A glutamate sits beside a patch of hydrophobic side chains on the helical surface of the target, an RWP-RK domain-containing protein from Rhynchospora. Its partner here is a 93-residue minibinder. All structures and binding effects described below are computed, and none has been measured.

Target sequence: MEEAGLSLCNPMDVDPRARRFALNFDQVAQKFNVPIGKAAKEFQLSTSTLKLRCRELGFEKWPYPKLKSLRNLVNDLTEYRVRGFQNIAEEISEEIESIKENPSLGIKAETKILRQQMYELKKKKRRRIDASTS

Starting binder: SEELTRQAVELGLQAADRQVAIFEVTDPEDIARHLRIGARTGERAAEAEEGEVVEDEEIEEEMEGLPEEDALLAIAVRYYTVKAVRELKEALQ

Structure prediction before any mutation:
């Protein structure tokens, strides 16, 4: 049977282990830029089944939240014209790619601190903008 | 290869020793203020659980005393300082 049938052969009636096993790392990694729930739907799996496959492939946590956080940081850095920020954004972009190749990698210490500092700076700037528009 | 990497780390350590030079000031109080902001910001980042960032009134007050351009430059210097320390630790392992 090439495809899930119509009336009697749907994905839930076939062996979920067989469908899960068909996913290799590269196929799973193509969905790292969306939340795990959406990725599971696109693979026609439950979230629990996708998590099990991730563990079989060697990683525990879906990296989307970590990757989204770093992409937002890169975007923030590119909004400022400060000496050195371009190089930093490039380094964090490389860190993003490294995490996509190995989702178990943690965010580097300098990147975590930078993320917090940029948040504080943006909050200061937003308060001043709000005050100026009243 | 490795010699170029070592040169980059050495430059980062020199930047750490000269953080004030990037602000173009040598006043110890300005250095101290910058370090307090950085240290307290790092503490808040470590305290945050699943939530985003923790609000901190003392950070906000200290930030009011710094022009935005100086704060941005200090952020860049701190990034390279922390990176250089991390890379040195790894090289010594």
């Amino acid at each position: 049977m090439e495809e899930a049938g119509l009336s009697l052969c749907n994905p839930m009636d076939v062996d979920p282990r067989a469908r899960r096993f068909a996913l290799n790392f590269d196929q799973v990694a193509q969905k790292f830029n969306v939340p795990i729930g959406k990725a599971a739907k696109e693979f026609q799996l439950s979230t629990s089944t996708l998590k099990l496959r991730c563990r079989e492939l060697g990683f525990e946590k879906w990296p989307y939240p970590k990757l989204k956080s770093l992409r937002n940081l890169v975007n923030d850095l590119t909004e400022y014209r400060v000496r050195g920020f371009q190089n930093i954004a490039e380094e964090i972009s490389e860190e993003i790619e490294s995490i996509k190749e190995n989702p178990s990698l943690g965010i580097k210490a300098e990147t975590k601190i930078l993320r917090q500092q940029m948040y504080e700076l943006k909050k200061k700037k937003r308060r001043r903008i709000d005050a100026s528009t009243s | 290869s490795e010699e170029l990497t070592r040169q980059a780390v050495e430059l980062g350590l020199q930047a750490a020793d000269r953080q004030v030079a990037i602000f173009e000031v040598t006043d110890p109080e300005d250095i101290a203020r910058h370090l307090r902001i950085g240290a307290r910001t790092g503490e808040r980042a470590a305290e945050a659980e699943e939530g985003e960032v923790v609000e901190d009134e003392e950070i906000e007050e200290e930030m009011e005393g710094l022009p935005e351009e100086d704060a941005l430059l200090a952020i860049a210097v701190r990034y390279y300082t922390v990176k250089a320390v991390r890379e040195l630790k790894e090289a010594l392992q």

The glutamate is target E91, and the starting design lays helix 4 across it and the neighboring hydrophobic residues. Every replacement is made in the binder, and each variant is compared with the current lead, initially the starting design.

## Variant 1: E55D+Y79K

E55D+Y79K is predicted to destabilize the complex greatly. In the lead, binder E55 reaches from a loop to hydrogen-bond with target Y119 and form a salt bridge with K123. Binder Y79, in helix 4, rests against target I88, E110 and L114 and hydrogen-bonds to E91. Aspartate shortens the first side chain and lysine removes the ring from the second, but the variant cannot be placed reliably and their effects cannot be separated.

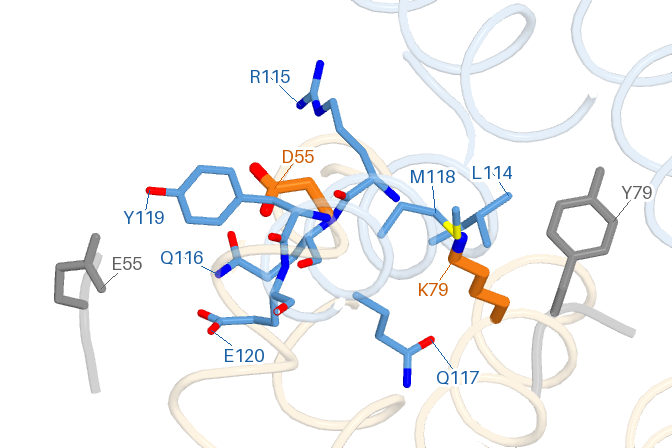
E55D+Y79K laid onto the lead's pose, with old side chains gray, new ones orange and target residues, including L114, Y119 and E120, blue. Throughout, dashed lines are the polar contacts of just the one model drawn; the text counts only contacts that most of the models share.

## Variant 2: R78S+R86N

A large destabilization is predicted for R78S+R86N. Both arginines belong to helix 4: R78 lies against target Q117, while R86 forms a salt bridge with target E110 despite the like charge of target K108 nearby. The shorter, neutral replacements probably cannot sustain these contacts, although the model finds no dependable pose.

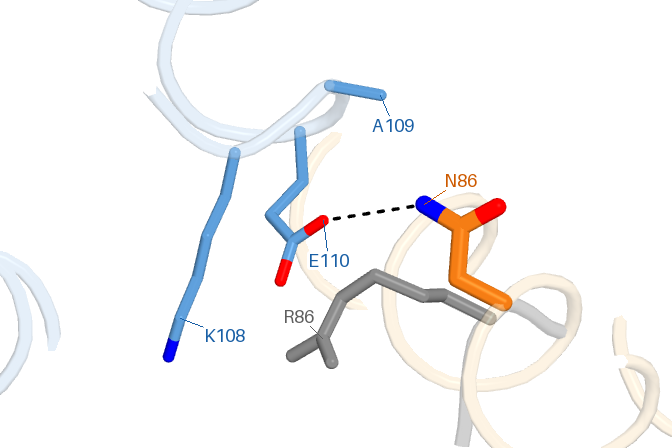
R86N with target K108, A109 and E110.

## Variant 3: G38D+A45V

G38D+A45V is predicted to destabilize the complex. Neither helix 2 position makes lasting contact with the target, before or after. Nearby, binder T41 leaves target Q116 and Q117, and binder E55 approaches the like charge of target E120, suggesting that the bulkier residues act indirectly.

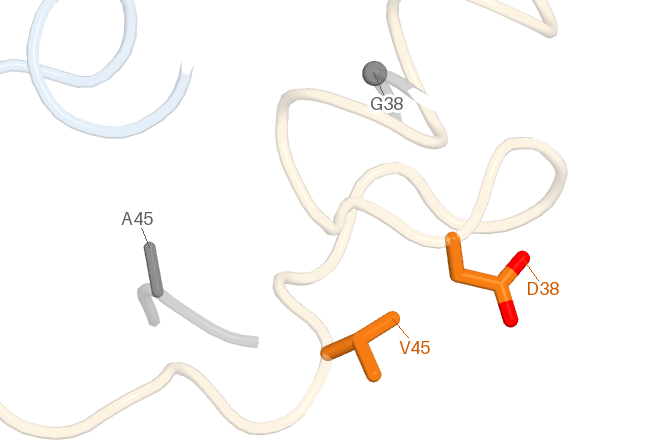
G38D+A45V, with the old binder laid onto the new pose and no target residue close enough to draw.

## Variant 4: V54K

With V54K, predicted stability is essentially unchanged. The loop valine only grazes target Q116 and E120, and lysine finds no consistent partner. The pose shifts: binder T41 and V53 lose packing contacts while binder E68 gains a salt bridge to target K125, perhaps an even exchange. The starting design remains the lead.

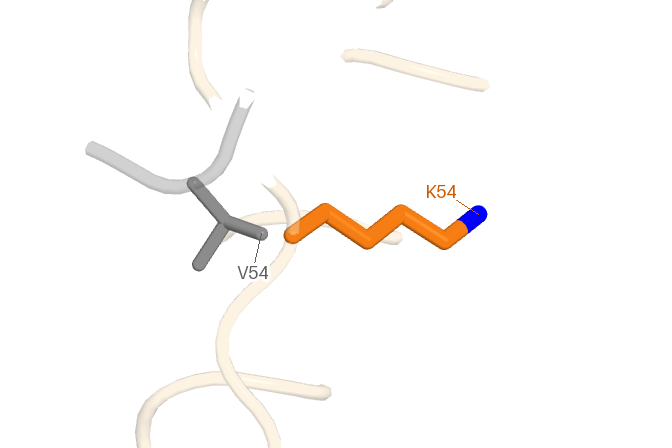
V54K, with the old binder laid onto the new pose and no target residue within drawing range.

## Variant 5: Y79L

Y79L is predicted to destabilize the complex severely, and leaves the binder's placement uncertain. Leucine is hydrophobic, but it lacks both the broad ring that meets target I88 and L114 and the hydroxyl that reaches target E91. Hydrophobicity alone appears insufficient.

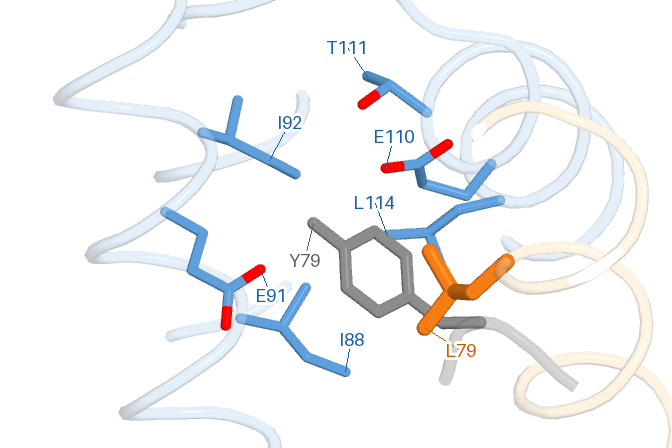
Y79L laid onto the lead's pose, with target I88, E91, E110 and L114.

## Variant 6: Y79V

For Y79V, the prediction is a strongly destabilized complex, again without a trustworthy pose. Valine is shorter still and cannot hydrogen-bond to target E91. Neither aliphatic replacement distinguishes the value of the ring from that of the hydroxyl, since each removes both.

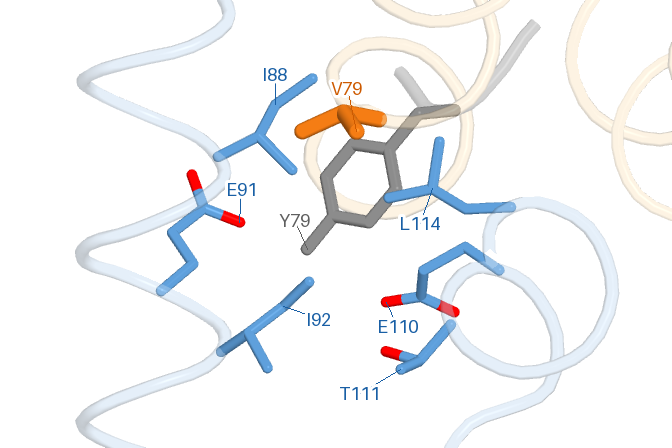
Y79V laid onto the lead's pose, with target I88, E91, I92 and L114.

## Variant 7: R86D

R86D is predicted to destabilize the complex. Aspartate might relieve repulsion from target K108, but it gives up the salt bridge and brings negative charge toward target E110. The pose is unresolved, so it is only an inference that pairing with E110 matters more than avoiding K108.

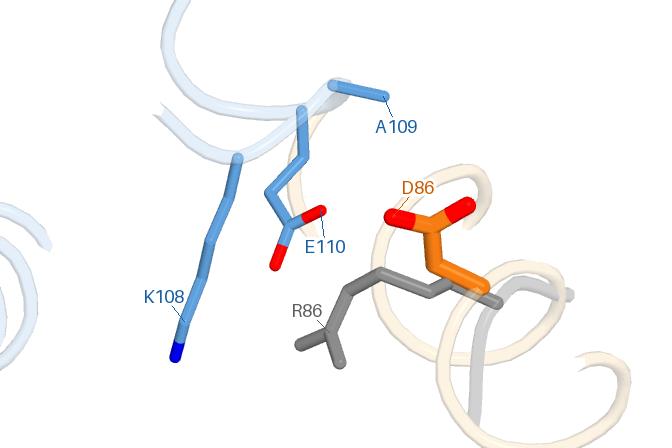
R86D with target K108, A109 and E110.

## Variant 8: E24G+D30T

E24G+D30T is predicted to stabilize the complex, and becomes the current lead. It removes acidic side chains from a loop and from helix 2, at positions that stay out of steady contact with the target. Elsewhere, binder V9 meets target I113 and binder R78 gains a hydrogen bond to target Q117. The benefit seems indirect and cannot be assigned to either replacement.

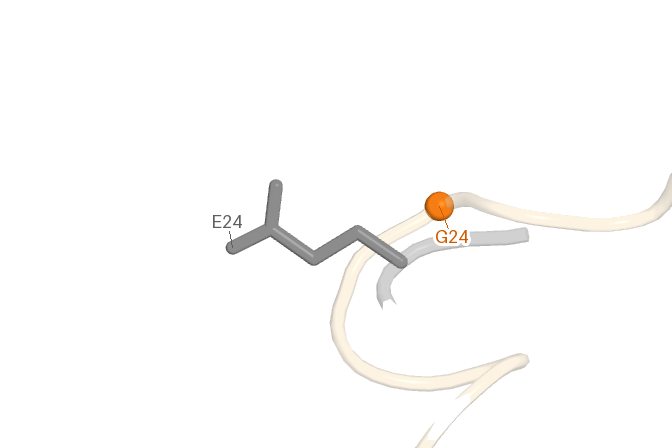
E24G, with the old binder laid onto the new pose and no target residue near enough to show.

## Variant 9: A48Q+R78G

The complex is predicted to be greatly destabilized by A48Q+R78G. Loop position 48 trades a backbone hydrogen bond to target K112 for a hydrogen bond to target Q116. Glycine at 78 loses the bond to target Q117 and may loosen helix 4, while binder E50 and E52 lose backbone hydrogen bonds to target R115. Both variants lacking R78 fare poorly, but neither changes it alone.

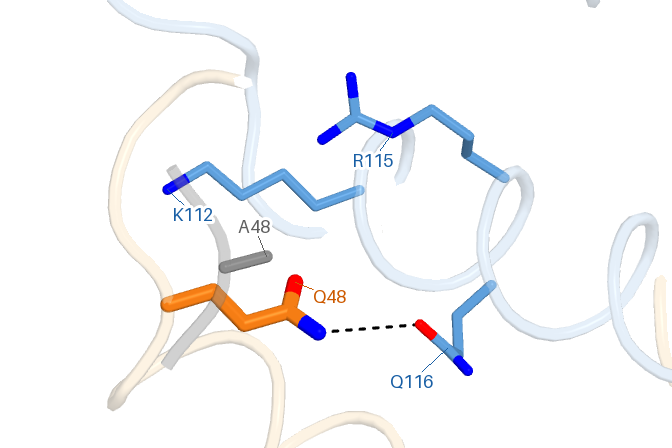
A48Q with target K112, R115 and Q116.

## Variant 10: E68D+Y80E

E68D+Y80E leaves predicted stability about the same, and is not kept. In helix 4, binder E68 only brushes target Y80, whereas D68 forms salt bridges with target K124 and R128. Replacing the binder's own Y80 sacrifices most of its packing against target I88, and binder R78 loses its hydrogen bond. Gains and losses may cancel.

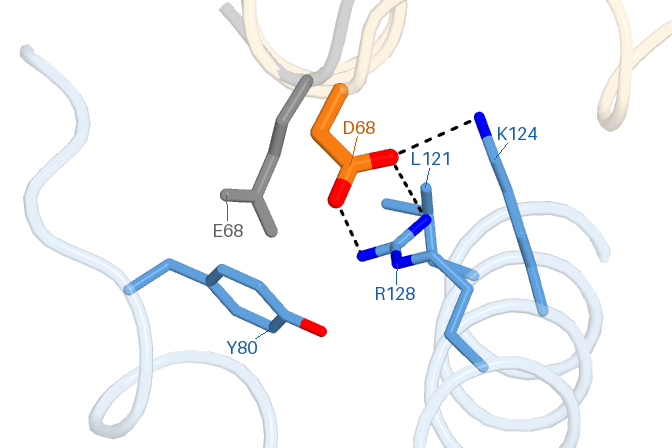
E68D with target Y80, L121, K124 and R128.

## Variant 11: D56K

D56K is predicted to destabilize the complex. The loop aspartate makes a backbone hydrogen bond to target E120. Lysine instead leans against E120 and comes close to positively charged target K123, while binder V9 and T41 lose contacts. Repulsion and the missing hydrogen bond plausibly outweigh the new packing.

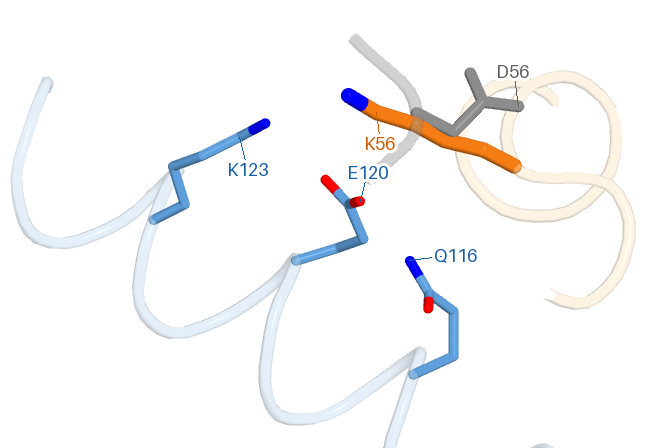
D56K with target Q116, E120 and K123.

## Variant 12: A76G

Destabilization is the predicted result of A76G. Alanine and glycine both make only marginal contact with target F85 and I88, so local packing explains little. Glycine favors helices less and may unsettle helix 4; elsewhere, binder M63 loses its contact with target L121.

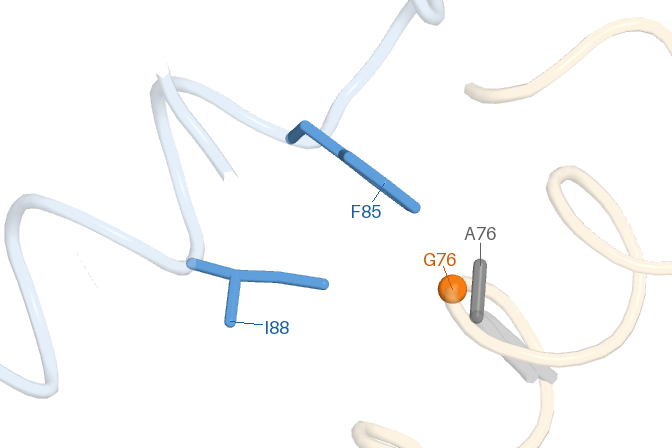
A76G with target F85 and I88.

## Variant 13: A46E+R86E

A46E+R86E is predicted to destabilize the complex. Position 46, in helix 2, loses its faint contact with target K112. Binder E86 rests against target A109 but has no salt bridge to target E110. This agrees with R86D in suggesting that an acid suits the position poorly, although A46E may contribute.

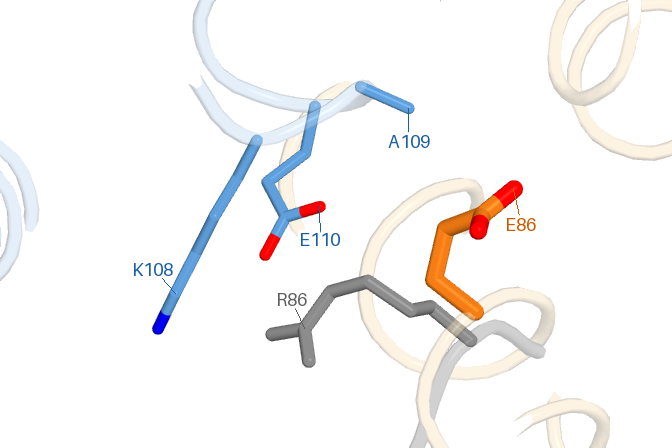
R86E with target K108, A109 and E110.

## Variant 14: G42A+E61K

G42A+E61K is predicted to stabilize the complex, and is carried forward as the current lead. These positions, in helices 2 and 3, have no persistent target partner in either form, and binder V9 loses its contact with target I113. The contacts do not explain the gain. Alanine may firm up helix 2, or the charge reversal may help this acidic binder.

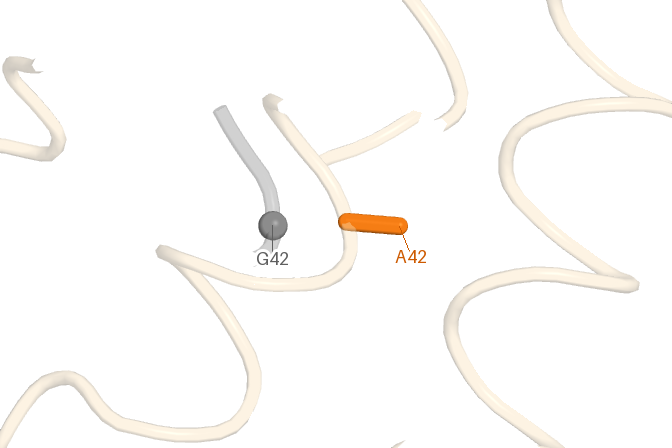
G42A, with the old binder laid onto the new pose and no target residue close enough to draw.

## Variant 15: L72I+Y79E

A severe loss of stability is predicted for L72I+Y79E. Isoleucine preserves the contacts of binder L72, in helix 4, with target Y80, F85 and L121, and adds target V82. Glutamate at 79 still touches target I88 and L114, but loses the hydrogen bond to E91 and puts an acid near it. Earlier results make Y79E the likelier cause, without isolating it.

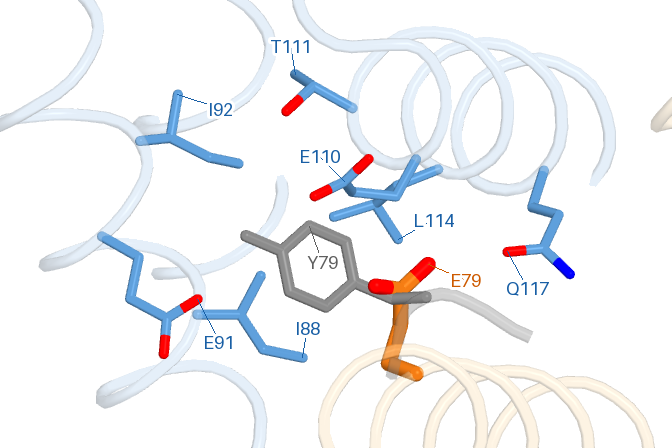
Y79E with target I88, E91, E110 and L114.

## Variant 16: A74F+A76E

A74F+A76E is predicted to destabilize the complex markedly. Both alanines lie in helix 4. Binder F74 gains only a glancing contact with target Q117, while binder E76 meets target G84 in place of the light contacts with F85 and I88. A charge beside this hydrophobic patch may be costly, as may the added ring.

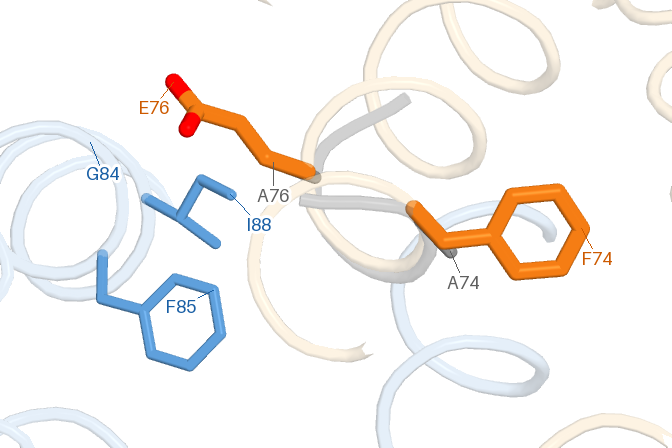
A74F+A76E with target G84, F85 and I88.

## Variant 17: L35R

L35R is predicted to stabilize the complex, and becomes the current lead. Neither leucine nor arginine at this helix 2 position engages the target steadily. However, binder V54 now meets target I113, binder E64 makes a backbone hydrogen bond to target K124, and binder Y79 adds packing against target E91. The arginine presumably adjusts how the binder sits.

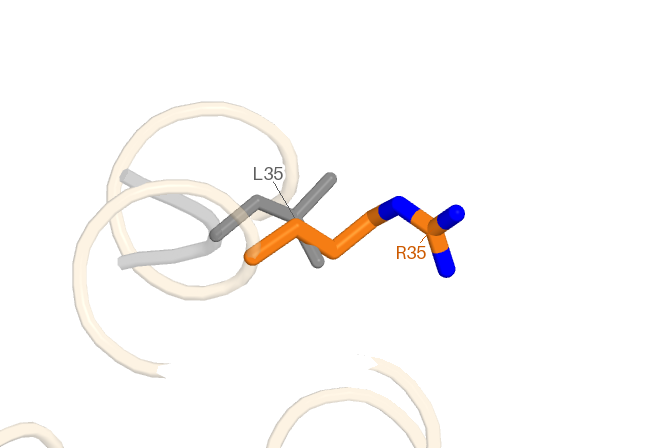
L35R, with no target residue within drawing range.

## Variant 18: A71P+Y79A

With A71P+Y79A, the complex is predicted to be much less stable. Proline retains the slight contact with target L121 but may distort helix 4. Alanine at 79 keeps only target L114, losing I88, I92, E110 and E91 along with the hydrogen bond. Both replacements may contribute, and the result fits every earlier removal of this tyrosine.

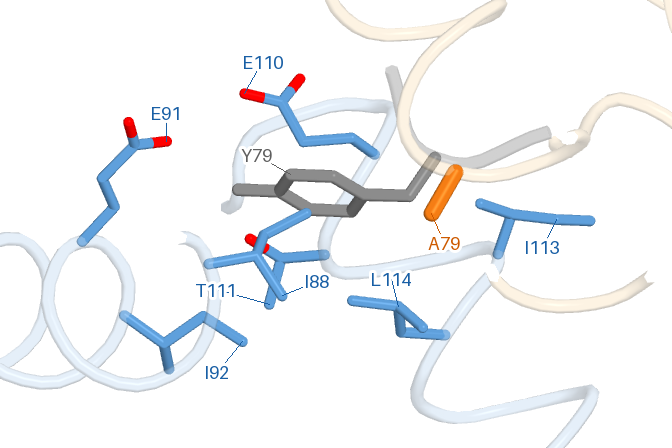
Y79A with target I88, E91, I92, E110 and L114.

## The final design

The best design is variant 17, which carries E24G+D30T+L35R+G42A+E61K. Its complex is predicted to be far more stable than the starting one, with a confidently modelled interface, although none of these positions contacts the target steadily.

Final binder: SEELTRQAVELGLQAADRQVAIFGVTDPETIARHRRIGARTAERAAEAEEGEVVEDEEIEKEMEGLPEEDALLAIAVRYYTVKAVRELKEALQ

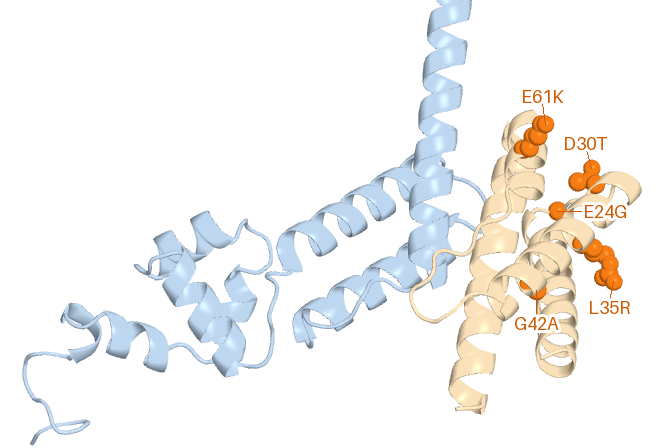
The final complex, with the target pale blue, the binder pale orange and side chains that differ from the start as orange spheres.

The predictions favor an intact helix 4 centered on binder Y79, whose ring covers target I88, I92 and L114 and whose hydroxyl bonds to target E91. They also favor a long, positive side chain at binder 86 to pair with target E110. Hydrophobic binder L72 and I75 cover target F85, and binder Y80, V82 and K83 extend the interface around target E91 and E110, though these positions are not tested individually. At the edge, acidic binder E68 complements target K125.

The models disfavor aliphatic or charged substitutes for Y79, acids at 86, lysine at 56 and glycine at 76. Paired replacements also suggest retaining R78 and avoiding added bulk at 74 and 76. The predicted gains come from leaving the contact residues in place and changing the scaffold behind them, with every retained variant making the binder less negative.